# Varying a minibinder against a Pseudoalteromonas YecA family protein

The target was a YecA family protein from Pseudoalteromonas.

Target sequence: MLEFSFTEQHKALLTDYLSSTEQALPYAVCEGYLFAIICSPAGIEMEQWLTIVSGGDEQIAEEHVFALMALHHDISERVFSGQFQLPYTSMAVAELQQWSQGFLAGIEHFYAGLVNSEVLNDELKQALISSTEQLGFFSLDQSQIAAYCDANNVELNSFCQQQHEIANEFAVAYVQLVENAAVESGLYEEEG

Starting binder sequence: MPLKDRLAALSPADREEELRRHRERVARAIERAREIADQPPGDRSLLDSFREVMGGTVAERLAR

Here is the predicted structure of the unmutated complex.
């Protein structure tokens, strides 16, 4: 019987493993990637996402596989219960950037097909676009965000905190937005 | 596991309740997207700049 509690020991183990494994996703990138594929309309098989996260490591130890499965499960439960929040504060700039980079990598599996649909309801399409861009916002270079803030006389930390709050608002609904878009577009539907 | 598969695994009563929550979350997200669209141009301008830097869809940036 598998324990699905994600612990600080699992996090430490994965952080060490991922940082030491060539071509593996860094831990924060992995978190964002897993969020995206958990929300994907067709789902992504464990063998596929495990290969991507580990950088194709054929020697991955069983304890690392189990820790990754525990992480995936923890994120999944938060997503589907409507309780997901970004795992980093607005002040954790590097980790937020990595999270958004992972998120953007994960939506590559499905996003273009949905947003390019000609039959998708306009309001749903705009909500999908807005939520996706808000969740990917932190992938921007800090210098680009700072330049925008300077040009508009907006305080950088307050602005990023506002974007973080908005991103969390969209994150809680993202899986439902994707599912609705997939159904309406018909691209991933098996029976109609 | 896709949302559709998770819903299919629920009892009829639990599925009905989850679909209600689903509709509420979508409705709130659509409302929030409208509120953001009504914000001052400066706030929307940064999101437009984000789109320009990404070269279209966010997925295209990641292909690089």
């Amino acid at each position: 019987m598998l324990e699905f509690s994600f612990t600080e020991q699992h996090k430490a183990l994965l952080t060490d493993y991922l940082s030491s494994t060539e071509q593996a996703l860094p831990y924060a990138v992995c978190e964002g990637y897993l969020f995206a594929i958990i929300c994907s309309p067709a789902g992504i098989e464990m063998e596929q996402w495990l290969t991507i996260v580990s950088g194709g490591d054929e020697q991955i130890a069983e304890e690392h596989v189990f820790a990754l499965m525990a992480l995936h499960h923890d994120i999944s439960e938060r997503v589907f219960s409507g309780q997901f929040q970004l795992p980093y504060t607005s002040m954790a700039v590097a980790e937020l950037q990595q999270w958004s980079q992972g998120f953007l990598a994960g939506i590559e599996h499905f996003y273009a097909g949905l947003v390019n649909s000609e039959v998708l309801n306009d309001e749903l399409k705009q909500a999908l676009i807005s939520s996706t861009e808000q969740l990917g916002f932190f992938s921007l270079d800090q210098s680009q965000i700072a330049a925008y803030c300077d040009a508009n006389n907006v305080e950088l930390n307050s602005f990023c905190q506002q974007q973080h709050e908005i991103a969390n608002e969209f994150a809680v609904a993202y899986v439902q937005l994707v599912e609705n878009a997939a159904v309406e577009s018909g691209l991933y539907e098996e029976e109609g | 596991m896709p949302l559709k598969d998770r819903l299919a695994a629920l009892s009829p009563a639990d599925r009905e309740e989850e679909l209600r929550r689903h509709r509420e979350r979508v409705a709130r997200a659509i409302e929030r997207a409208r509120e953001i669209a009504d914000q001052p141009p400066g706030d929307r301008s940064l999101l437009d700049s984000f789109r320009e830097v990404m070269g279209g869809t966010v997925a295209e940036r990641l292909a690089r």

All structures and binding outcomes described here were predicted by computation, and none was measured.

1. The first mutant combined L3P, R25P, R32M and M54Y. In the starting binder, which served as the baseline, L3 on helix 1 touched the target's F80 and E179, and M54 on helix 3 touched target L104. On helix 2, R25 met target A173 and the backbone of S81, while R32 lay against target F170 and formed a salt bridge with E169. The mutant was a poorer predicted binder and could not be placed reliably on the target. Proline in the middle of helix 2 was a plausible culprit, since it interrupts helical hydrogen bonding.

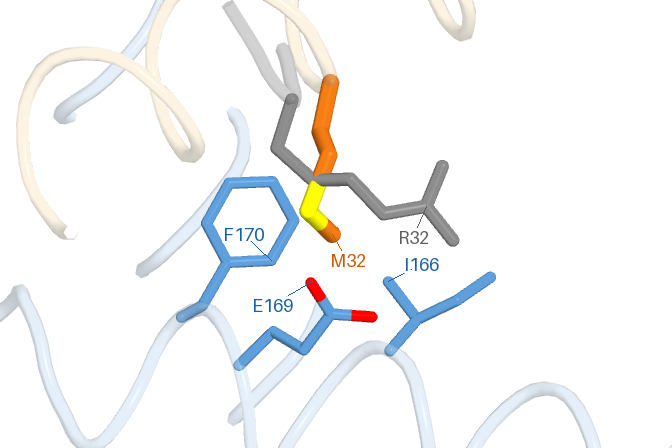
R32M beside target I166, E169 and F170, with the old side chain in gray, the new one in orange and target residues in blue. These views use one predicted model apiece and draw its polar contacts as dashes; the text goes by what most predictions agree on, which may be fewer bonds.

2. R25T alone replaced the arginine that touched target A173 and hydrogen-bonded to the S81 backbone. Predicted binding was about the same, and the baseline stayed. The threonine touched target A173 and Q176, and the binder shifted: its R6 lost target S76 and E77, while its L3 gained a backbone hydrogen bond to target E179. Gains and losses may have balanced out.

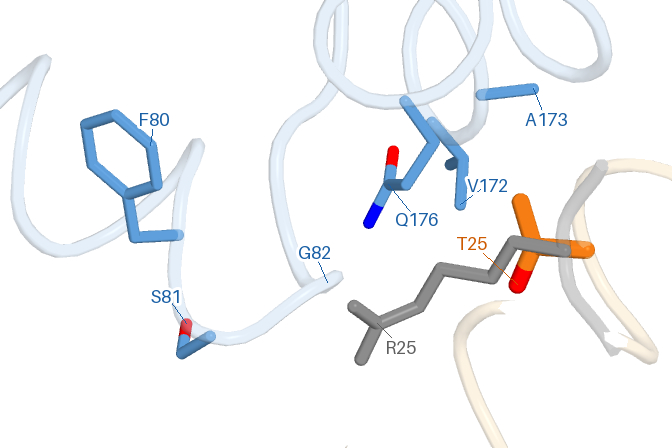
R25T with target F80, S81, G82, V172, A173 and Q176.

3. Next came L3F, A29L and A33G. L3 had rested on target F80 and E179; on helix 2, A29 faced target F170 and L177, and A33 faced target A127 and F170. The calculation disfavored this mutant and gave no dependable model of the complex. Glycine may have loosened the helix, or a larger side chain may have fitted badly.

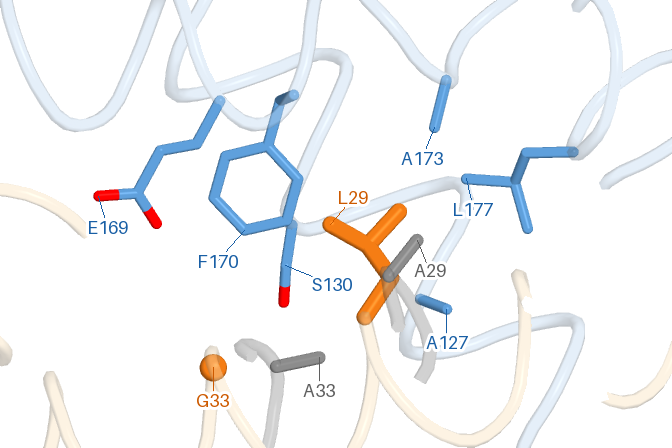
A29L and A33G opposite target A127, S130, E169, F170, A173 and L177.

4. R25A, R34K and I36A on helix 2 were joined by L46F on helix 3. R25 had contacted target S81 and A173, R34 paired with target E123, I36 touched target F170, and L46 sat among target F137, Y148 and F159. This combination was predicted to bind worse. With its placement uncertain, lost packing at position 36 and crowding at 46 were only possible explanations.

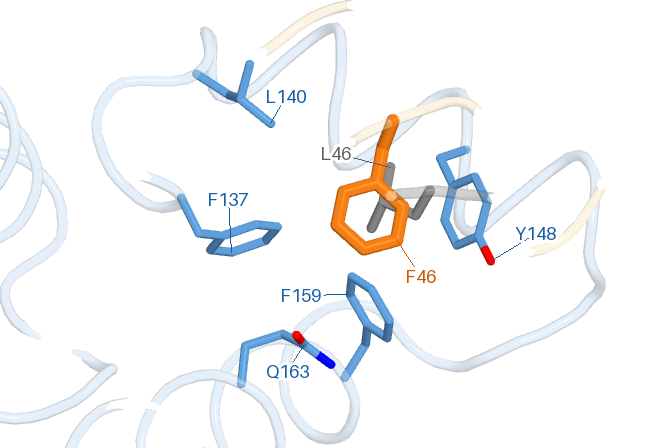
L46F near target F137, L140, Y148, F159 and Q163.

5. A29I enlarged the helix 2 alanine that faced target F170 and L177. The mutant was a far better predicted binder and became the baseline. Isoleucine packed against target A173, Q176 and L177, probably filling space that a methyl group had left open. The binder also shifted, bringing its K4 onto target Y188 and breaking the polar contacts of its R6. Leucine at position 29 had appeared only alongside other substitutions, so the two isomers could not be compared directly.

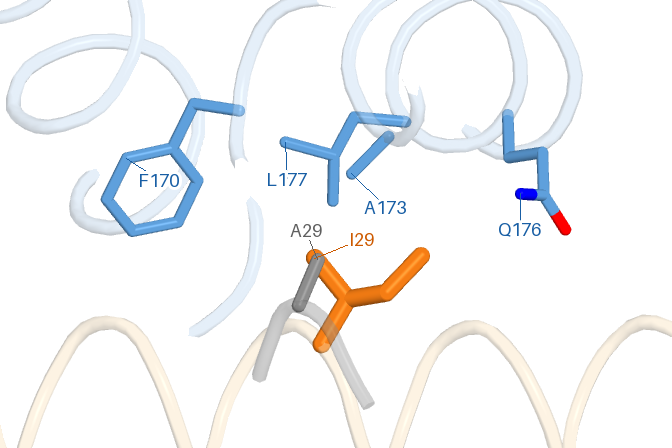
A29I with target F170, A173, Q176 and L177.

6. P2R, P41N and S45A all changed binder loops. P2 had rested against target F80, while P41 and S45 only grazed target Y148. The result was a poorer predicted binder. The arginine kept the contact with target F80 and hydrogen-bonded to the backbone of target I38 and S40, but N41 made no lasting contact, and binder H22 lost its hydrogen bond to target N180. Removing two prolines may also have made the loops too flexible.

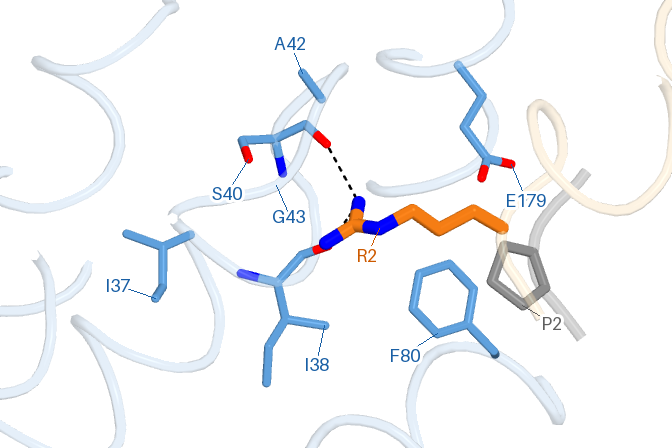
P2R near target I37, I38, S40, A42, G43, F80 and E179.

7. D43S changed a loop residue that brushed target N152. It came with V53W and M54H on helix 3, where V53 touched target L140 and M54 touched target L104, E133 and G136. The calculation showed no clear preference, so the baseline was kept. All three new residues made only glancing contacts, including W53 with target S139 and H54 with target L104. This suggested that the packing at this end of helix 3 contributed little.

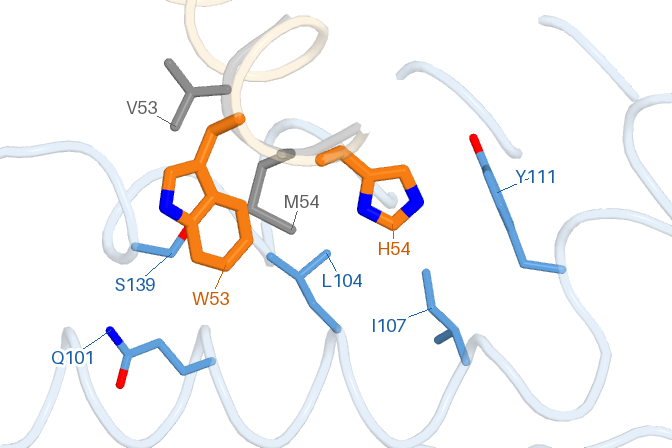
M54H and V53W with target Q101, L104, I107, Y111 and S139, the old binder overlaid on the new pose.

8. K4I, R23H, L46V and V53H spanned three helices. K4 had touched target Y188, R23 formed a salt bridge with target E184, L46 contacted target Y148 and F159, and V53 met target L140. The mutant was predicted to bind far worse, and no trustworthy arrangement emerged. Histidine is mostly uncharged at neutral pH and valine is shorter than leucine, so a lost salt bridge and looser packing may both have contributed.

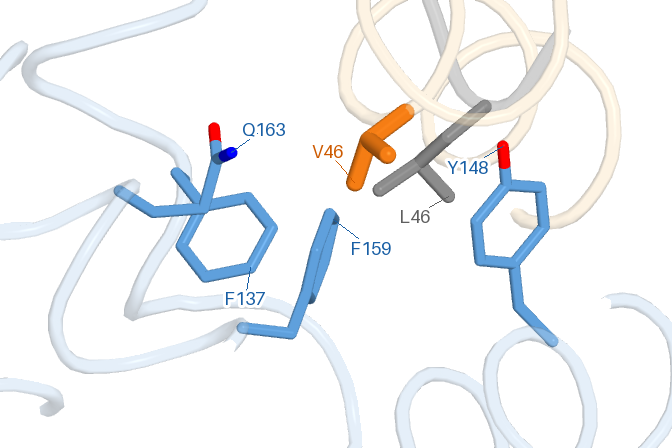
L46V with target F137, Y148, F159 and Q163, the mutant overlaid on the baseline pose.

9. This mutant carried V26H, P41V and L62E. V26 on helix 2 had packed against target N180, P41 skimmed target Y148, and L62 on helix 4 lay against target E108. It was strongly disfavored by the calculation, which left its position unresolved. Glutamate at 62 could have repelled target E108, and histidine may have been too bulky at 26, though neither was tested alone.

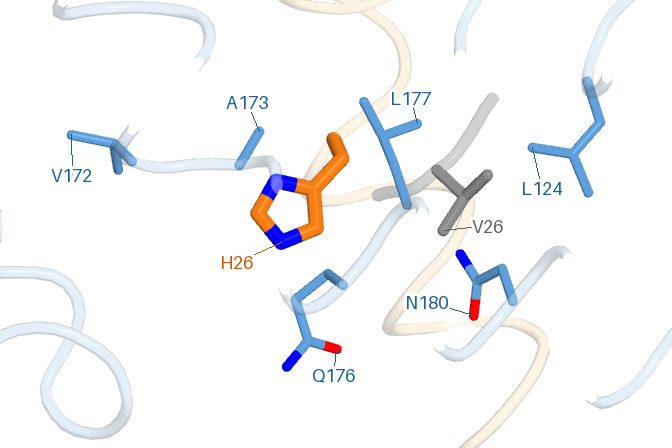
V26H among target L124, V172, A173, Q176, L177 and N180.

10. P41L, S45G, L46P and S49F altered the start of helix 3 and the loop before it. P41 and S45 had scarcely reached target Y148, L46 contacted target Y148 and F159, and S49 had no consistent partner. The mutant was predicted to bind better, and all four substitutions were carried forward. L41 now packed against target Y148, N152, V154 and F159, and F49 against target F137, L140, Q144, I145 and Y148. Binder P46 met target F159 and Q163, and binder L47 gained target S130, E133 and Q134. Covering this aromatic patch with nonpolar side chains probably helped, and proline is usually tolerated in a helix's first turn.

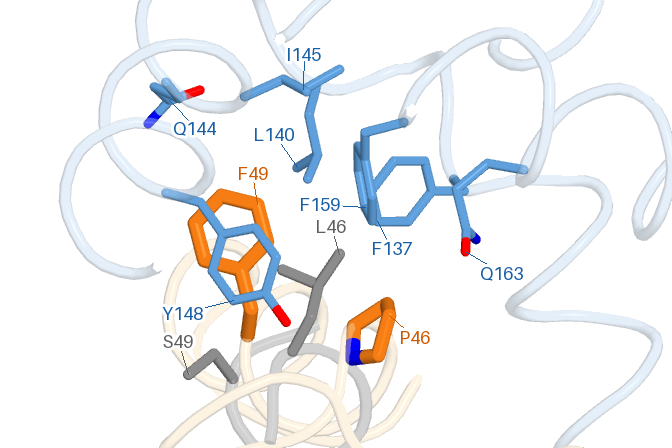
L46P and S49F with target F137, L140, Q144, I145, Y148, F159 and Q163.

11. H22Y, R44V and F49N followed. H22 on helix 2 had contacted target Q176 and N180, the loop backbone at R44 hydrogen-bonded to target Y148, and F49 lay in the aromatic patch. This was a far poorer predicted binder, with no credible docked structure. A small, polar asparagine would be unlikely to replace the phenylalanine's packing, although the other substitutions may have shared the blame.

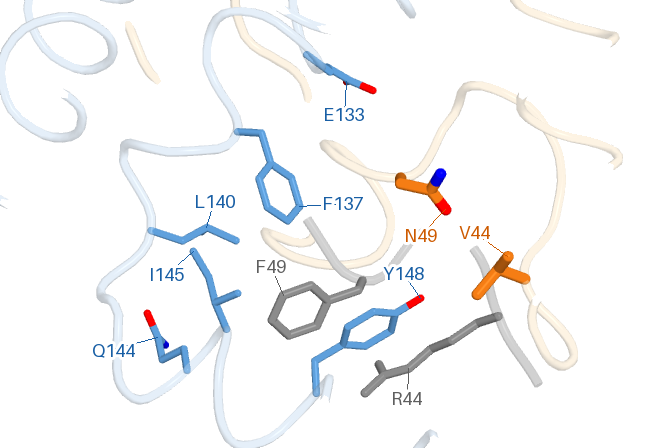
F49N and R44V with target E133, F137, L140, Q144, I145 and Y148, the mutant overlaid on the baseline pose.

12. P2R and H22Y returned with R34E and L47W. P2 had touched target F80, H22 met target Q176 and N180, R34 paired with target E123, and L47 lay along target S130, E133 and Q134. The calculation disfavored the combination. Binder R2 hydrogen-bonded to the target backbone again, Y22 to target E179, and W47 to target Q134. However, E34 put a negative charge beside target E123, and that repulsion may have outweighed the new bonds.

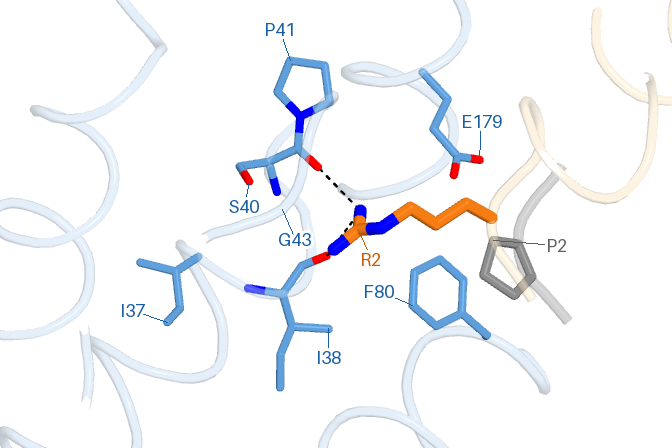
P2R beside target I37, I38, S40, P41, G43, F80 and E179.

13. R25T, A33V and R34V all fell on helix 2. R25 had hydrogen-bonded to target Q176, A33 faced target A127 and F170, and R34 formed its salt bridge with target E123. Favored by the calculation, this mutant became the baseline. V33 kept the alanine's partners, T25 only brushed target Q176, and V34 had no stable contact. Binder A37 gained target F170, and target F137 exchanged its contact with binder F49 for one with P46. Fuller packing around target F170 was a plausible cause, though V33 was never tested alone. The salt bridge appeared dispensable.

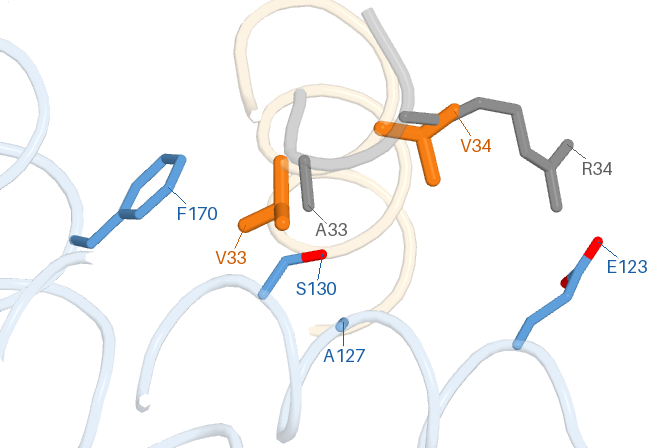
A33V and R34V with target E123, A127, S130 and F170.

14. P46I replaced the helix 3 proline that touched target F137, F159 and Q163. The mutant was predicted to bind worse. Of those partners, isoleucine kept only F137, and binder L41 lost target N152 and V154, although binder F49 regained target F137 and I145. Proline's rigid ring may have held the neighboring loop in a better position.

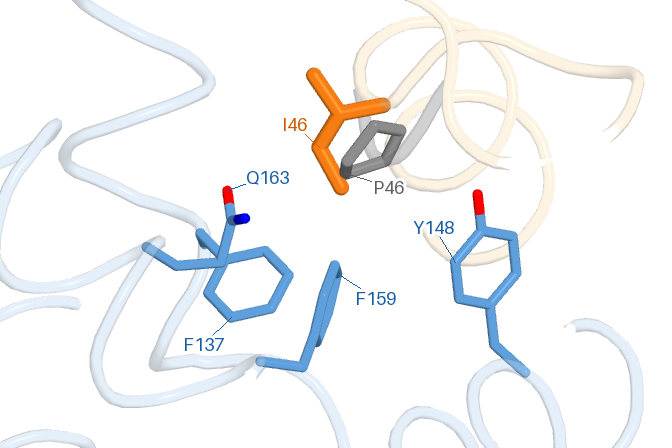
P46I near target F137, Y148, F159 and Q163.

15. K4W changed the helix 1 lysine that rested on target Y188. Predicted binding was essentially unchanged, and the lysine stayed. Tryptophan packed against the same tyrosine, so its larger ring apparently added little.

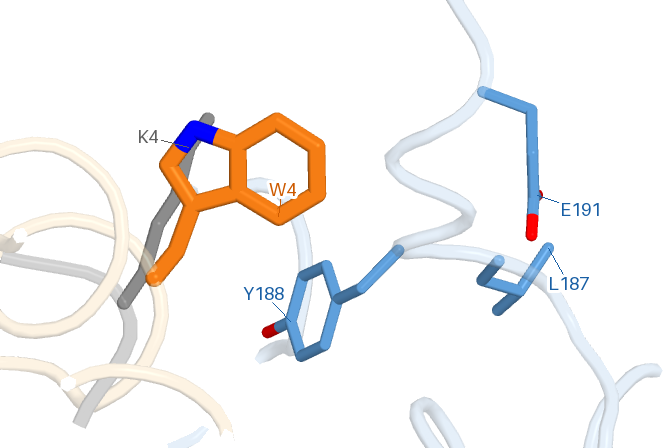
K4W with target L187, Y188 and E191.

The best design was mutant 13, a far better predicted binder than the start. It carried R25T, A29I, A33V, R34V, P41L, S45G, L46P and S49F.

Final binder sequence: MPLKDRLAALSPADREEELRRHRETVARIIERVVEIADQPLGDRGPLDFFREVMGGTVAERLAR

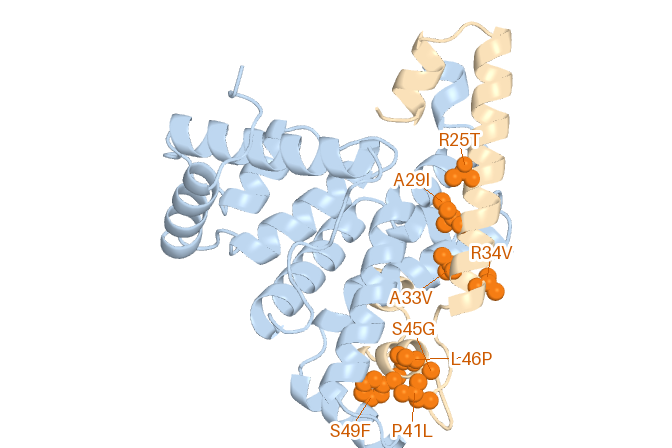
The final complex, with the target in pale blue, the binder in pale orange and side chains that differ from the start as orange spheres.

The predictions favored nonpolar packing in two main regions. On binder helix 2, the clearest preference was isoleucine over alanine at 29, against target A173, Q176 and L177. Binder V26, I30, V33 and I36 extended that aliphatic face from target N180 to A127 and F170. Around helix 3, the favored combination placed leucine at 41, proline at 46 and phenylalanine at 49 over target F137, L140, Y148 and F159, supported by binder L47 and F50. Binder R23, R32 and R51 supplied positive charges for target E184, E169 and E133, respectively.

Binder positions 4, 53 and 54 tolerated some change, and 25 accepted threonine, but isoleucine in place of proline at 46 was disfavored. Less certainly, because they came in groups, the predictions argued against proline or glycine within helix 2, a small polar residue at 49, and acidic side chains facing target E108 or E123. Extra hydrogen bonds were not enough to ensure a better predicted binder.